Mutating a nanobody against a Flavobacterium immunity protein

The target is an immunity protein 30 domain-containing protein from Flavobacterium, possibly a single domain of it. Its site is mostly helical, mixing aromatic and charged side chains, with a loop near the end of the chain.

Target sequence: MNIKKLFSFSKKAKIFNLFDKAIETKSSEILLKALHFVFKEQIDLDYVNYFMRLLPEAWHEEHEEIINLIWLHNLNDDVFSDVLYLIAVNPETYRKYDDENESTLRKCIHVLREINSEKSNLYIEKLKSLNNPNVYFALENYN

Starting nanobody: DVQLQASGGGSVQAGGSLRLSCVASQNINSFFVMGWYRQVPGSQRERVALIGKEIIDYAGSVEGRFTISRDNAKNSIYLQMNNLKPEDSAVYYCRAEGYFDYWGQGTQVTVSS

The two are predicted to dock like this:
Amino acid sequence: MNIKKLFSFSKKAKIFNLFDKAIETKSSEILLKALHFVFKEQIDLDYVNYFMRLLPEAWHEEHEEIINLIWLHNLNDDVFSDVLYLIAVNPETYRKYDDENESTLRKCIHVLREINSEKSNLYIEKLKSLNNPNVYFALENYN
Amino acid sequence: DVQLQASGGGSVQAGGSLRLSCVASQNINSFFVMGWYRQVPGSQRERVALIGKEIIDYAGSVEGRFTISRDNAKNSIYLQMNNLKPEDSAVYYCRAEGYFDYWGQGTQVTVSS
């Protein structure tokens, strides 16, 4: 048995326990702690359920960080397309305290573009109609 | 890893000018967006100007007074700040956005009445 693999499995279980506790108690502090551990890990499809449960929630301010994890680790699954669009068009709910809220919009678009599904591409077309230059900042890296 | 070195801050009187520079340790064409942000102690960091490959965008409070530019050969972006006001006083940070986000250490701008 590879000792590194065993430690990685153990750490994953602890991270998931932190996610469970953060969701149960609606604790932004516990969520932030869990995400700091996740950032250094190999992230796989087991994380998709947690990210789907966290992304639509307004009790935390970690939406950009979760989107970064999806993007960086190529978890570009169409299951995220609806919630990415929701975050992109609702800055007052999901991004209002972040002076980088336009970076969150750009990252939503990066992931929607990487998903490259019929649904995600329709969402990109809807976002283009907003006349927000940050949509075009994100898209100019794909053409 | 990527390092961003911001410089060019200083003290000026209202109506004066400063030019900020940010030098990256790698080719800036590899970033999707670069820009300048500023922060007054105890407040959120706020966007000042963004520059992509061809698109530029400014915060409304600085539009017409500040000009962002880049020089790919020198791996640098710049912020020309004209007609400075006391409310422009802040620490100015450059930022580069790729898969990872990188921040410079900041450079202080102080505008006195």

Numbering runs sequentially along each chain, not by an antibody scheme. All structures and binding effects here are computed, not measured.

At the start, the binder's CDR2 gathers around target Y136, F137 and E140, while CDR1 reaches target W71 and H110. CDR3 meets both the target's hydrophobic F39, W71 and L72 and its basic R106 and K107. Each mutant is made from the incumbent, the best design so far.

The first mutation is G52E, at a CDR2 glycine that only grazes target F137 and E140. Computed binding goes down sharply. No reliable pose emerges, but glutamate may crowd F137 and repel E140.

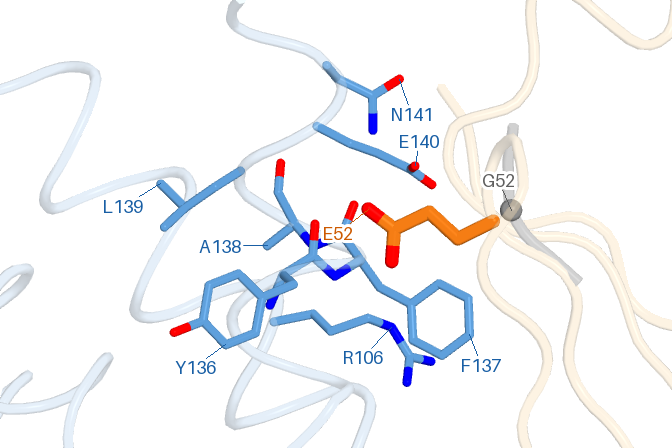
G52E is overlaid on the earlier pose near target F137 and E140, with the old residue gray, the new one orange and target residues blue. These views use one predicted model apiece and draw its polar contacts as dashes; the text counts only contacts that most of the models share.

R95E reverses the charge of a CDR3 arginine that forms a salt bridge with target E100 and sits near target R106 and K107. Computed binding falls a long way, and the placement is uncertain. An acid might seem to suit those basic neighbors, but perhaps turning the E100 bridge into a repulsion costs more.

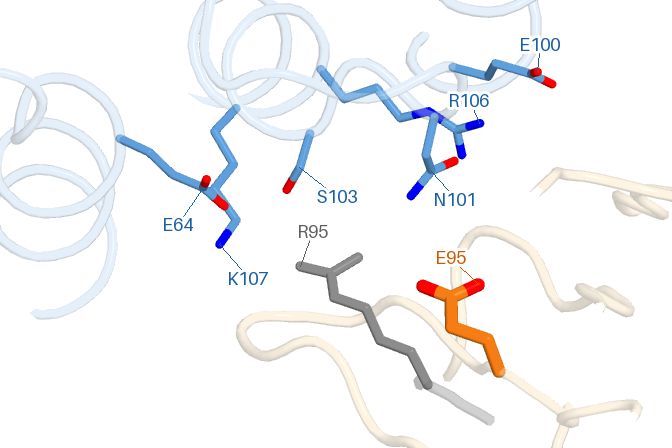
R95E is shown with target E100, R106 and K107.

I51F enlarges a CDR2 isoleucine in marginal contact with target F137. The result is a large drop in computed binding, with no dependable pose. The contacts do not explain it, though the ring may disturb the nanobody's own packing.

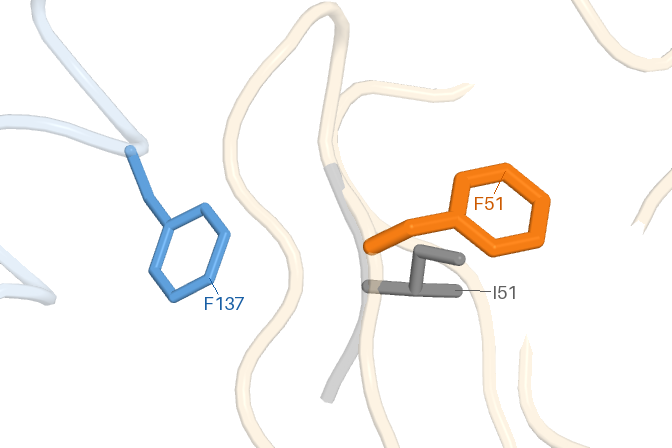
I51F appears beside target F137.

I55K replaces a CDR2 isoleucine resting against target Y136, F137 and E140. Computed binding goes far down, leaving the pose unresolved. Lysine could pair with E140, but its charge probably suits the two aromatic rings poorly.

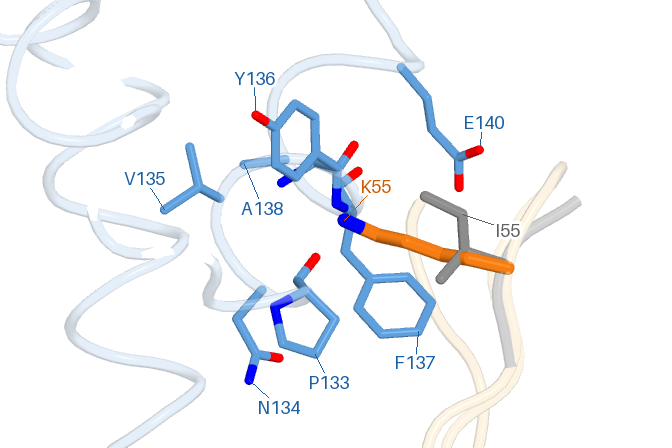
I55K is laid onto the earlier pose by target Y136, F137 and E140.

E97D shortens a CDR3 glutamate that makes a salt bridge to target R106 and lies against target K107. Down goes computed binding, by a wide margin. Without a trustworthy pose, one guess is that aspartate keeps the charge but lacks the reach.

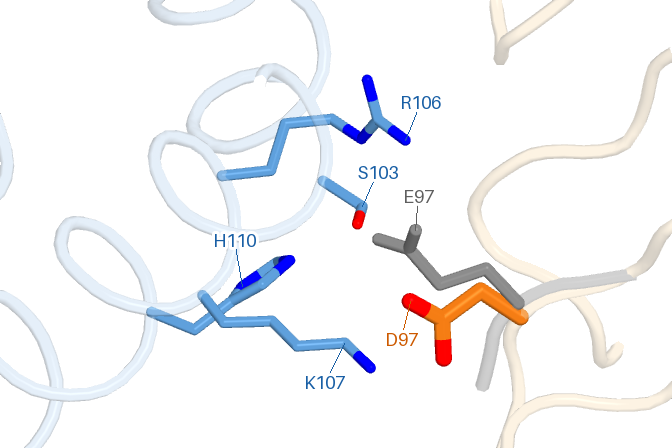
E97D is overlaid on the earlier pose near target R106 and K107.

E97Y trades the same glutamate, the partner of target R106, for a neutral aromatic. Computed binding drops steeply and no clear pose forms. Together with aspartate, this suggests that both charge and length matter here.

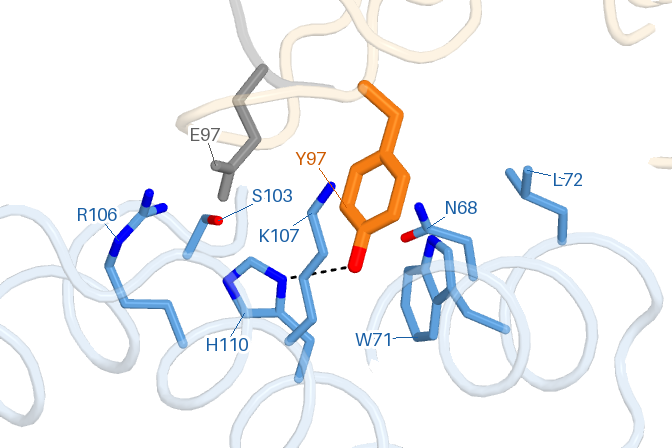
E97Y is shown among target R106, K107 and H110.

R95S puts a small polar residue in place of the arginine bridging to target E100. The loss in computed binding is large, and the pose is unsettled. Serine and glutamate both remove the bridge, so it plausibly outweighs the nearby like charges.

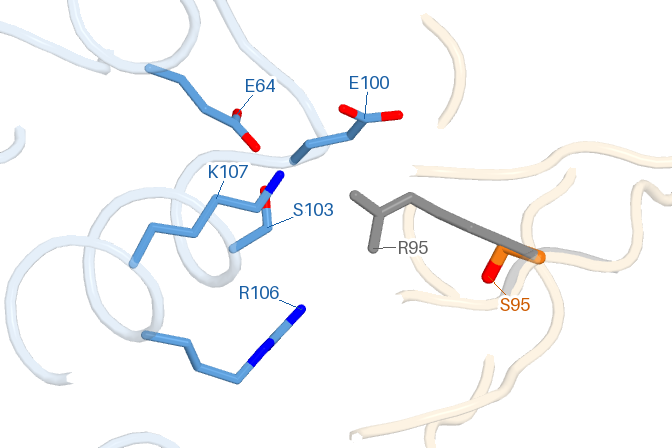
R95S is laid onto the earlier pose with target E100, R106 and K107.

I55N offers target Y136, F137 and E140 an amide of about isoleucine's size. Computed binding goes down heavily, with no credible placement. As with lysine, a polar group seems a poor cover for this aromatic patch.

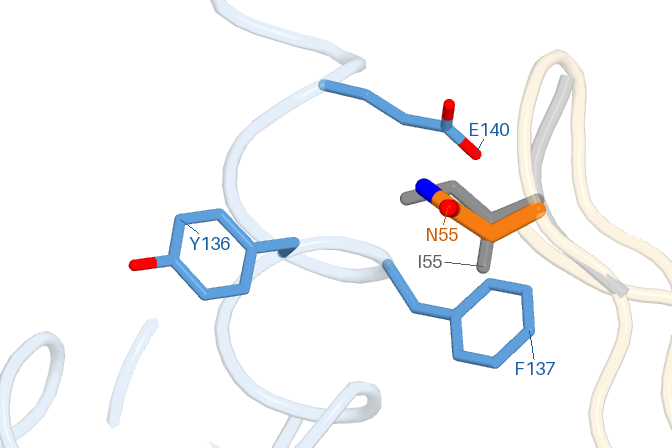
I55N is overlaid on the earlier pose beside target Y136, F137 and E140.

G52R adds a long basic side chain where glycine brushes target F137 and E140. This mutant sends computed binding far down and has no reliable pose. Since both charges fare badly, repulsion from E140 is unlikely to be the whole explanation.

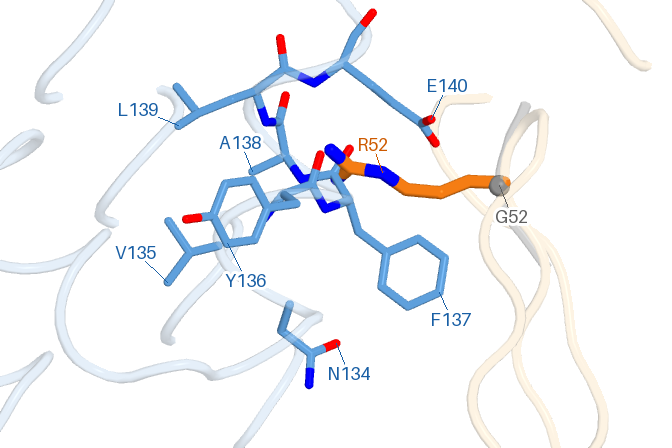
G52R is laid onto the earlier pose near target F137 and E140.

G52L places a hydrophobic side chain at that same glycine, next to target F137 and E140. Computed binding again falls sharply, and the pose is uncertain. The position probably needs glycine's small size or backbone freedom. The starting design remains the incumbent.

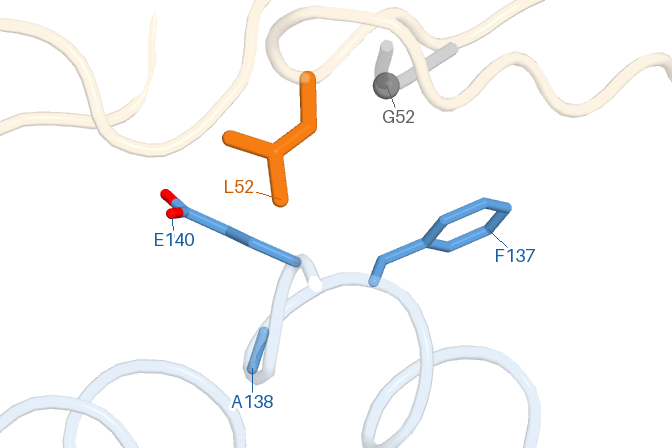
G52L appears with target F137, A138 and E140.

Y99I changes a CDR3 tyrosine lying on target W71 and L72. Computed binding goes up, and the mutation is kept. Isoleucine retains both contacts, adds packing against target N68, and makes backbone hydrogen bonds to target N68 and K107. Elsewhere, binder I55 gains a backbone hydrogen bond to target E140, and binder R95 is no longer close to target K107. The smaller side chain may let the loop settle nearer the helices.

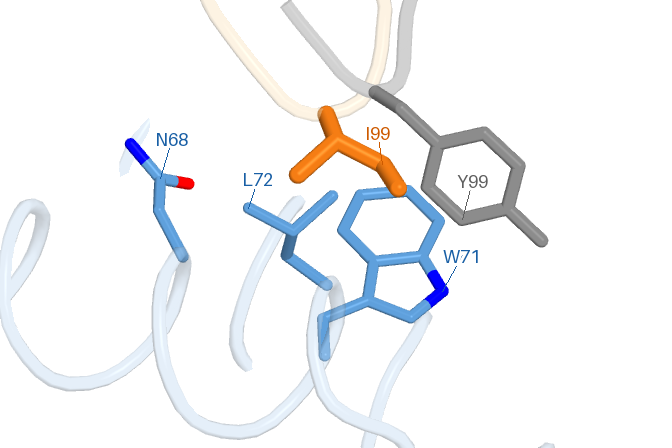
Y99I is shown against target N68, W71 and L72.

K53V alters a CDR2 lysine that, in the Y99I incumbent, leans on target E140 and shares a backbone hydrogen bond with it. Computed binding rises, so valine is carried forward too. It preserves both interactions and also touches target Y142, while binder F32 shifts from target N141 to Y142. A compact nonpolar group probably suits that tyrosine ring better than lysine does.

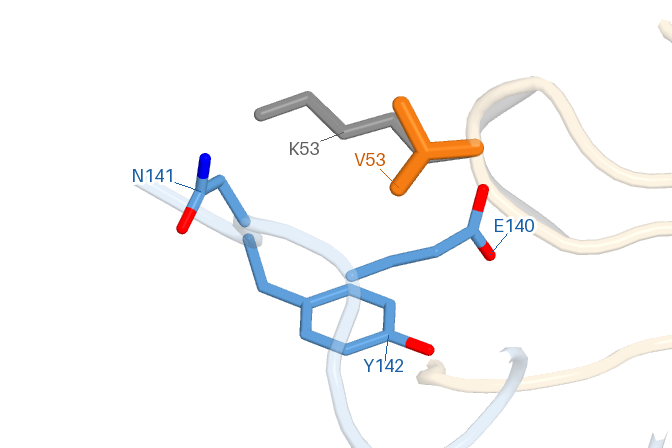
K53V appears beside target E140, N141 and Y142.

L50I moves the branch point of a CDR2 leucine that contacts target F137. Computed binding goes down, and leucine stays. Isoleucine still touches F137, so the contacts offer no explanation, though a subtle difference in fit is possible.

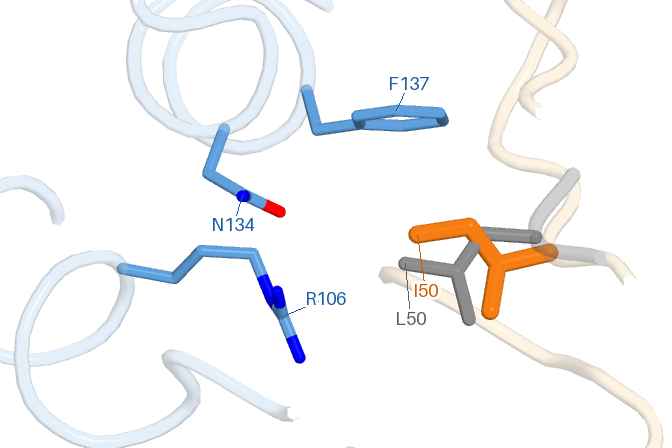
L50I is shown with target R106, N134 and F137.

F32N replaces a CDR1 phenylalanine nestled against target W71, H110 and Y142. The mutant lowers computed binding and is set aside. Asparagine stays against H110 and Y142, with a hydrogen bond to the former and a backbone hydrogen bond to the latter, but loses W71. The new bonds apparently do not repay the lost hydrophobic contact.

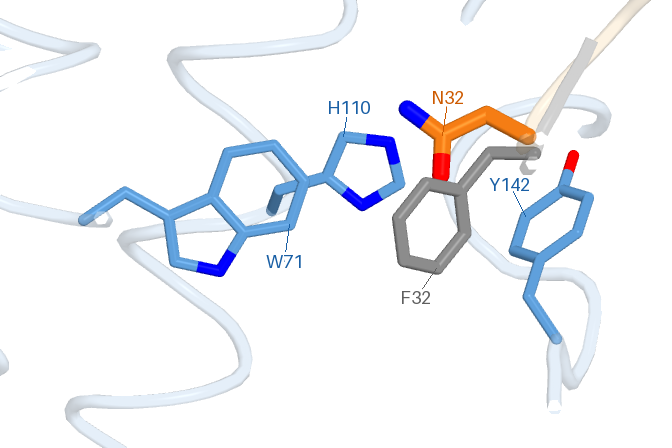
F32N is drawn among target W71, H110 and Y142.

I55M substitutes a flexible nonpolar chain for the isoleucine that covers target Y136, F137 and E140 and has a backbone hydrogen bond to E140. Computed binding holds about level, and the incumbent stands. Methionine reproduces all these contacts. Set beside lysine and asparagine, it suggests that hydrophobicity matters more here than exact shape.

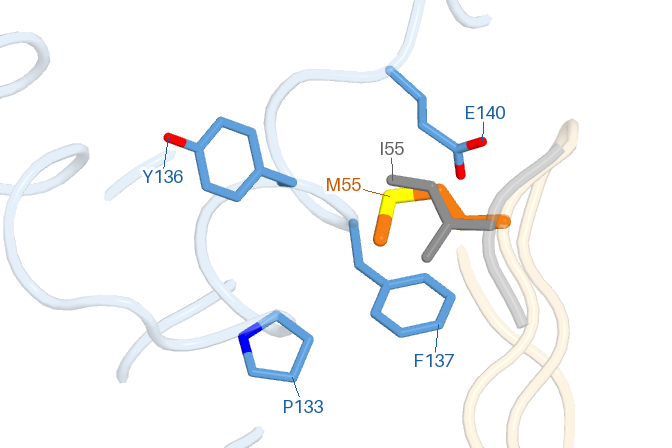
I55M appears with target P133, Y136, F137 and E140.

F32I exchanges the phenylalanine on target W71, H110 and Y142 for a branched aliphatic residue. Computed binding goes up, making this mutant the incumbent. Isoleucine keeps W71 and Y142, gives up H110, and reaches target R106, F137 and A138. Binder N29 gains a backbone-to-backbone hydrogen bond with target N143, while binder Y37 loses a hydrogen bond to target N101 and binder F100 leaves target L72. Isoleucine may fit between the target's aromatics better than a ring does, while supplying the nonpolar surface that asparagine lacks.

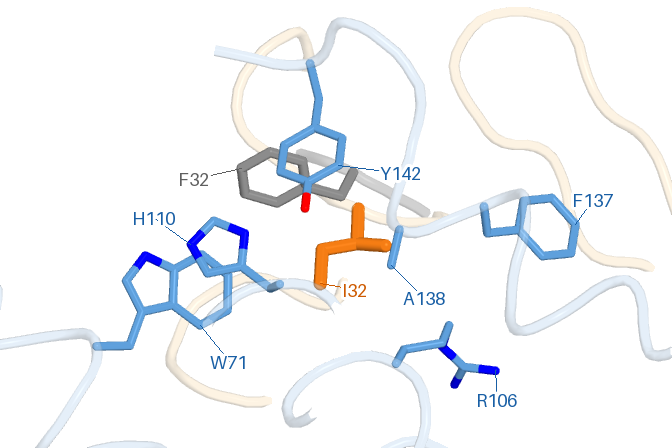
F32I is shown with target W71, R106, H110, F137, A138 and Y142.

The best design overall carries F32I, K53V and Y99I. Its computed binding is far above that of the start, and its interface is predicted with confidence.

Final nanobody: DVQLQASGGGSVQAGGSLRLSCVASQNINSFIVMGWYRQVPGSQRERVALIGVEIIDYAGSVEGRFTISRDNAKNSIYLQMNNLKPEDSAVYYCRAEGIFDYWGQGTQVTVSS

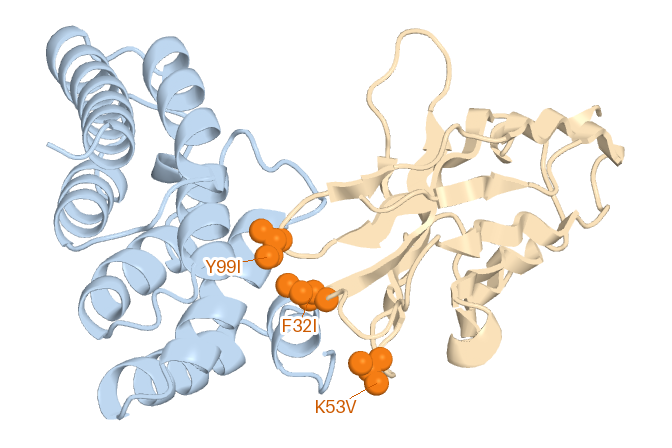
The whole final complex shows the target in pale blue and the binder in pale orange, with the side chains from F32I, K53V and Y99I as orange spheres.

The predictions favor compact, branched hydrophobic side chains against this target's aromatics: binder I32 among target W71, F137 and Y142, binder V53 by target Y142, and binder I99 on target W71 and L72. Around target F137, they prefer leucine to isoleucine at binder position 50 and accept isoleucine or methionine at 55, with CDR2 making backbone hydrogen bonds to target E140.

They also favor keeping binder G52, I51, R95 and E97, the last paired with target R106. The case for R95 rests on the starting design, since its bridge to target E100 is absent from the final model. The changes to avoid, by these predictions, are bulk at binder positions 51 and 52, polar side chains at 32 and 55, loss of arginine at 95, and a shorter or uncharged residue at 97.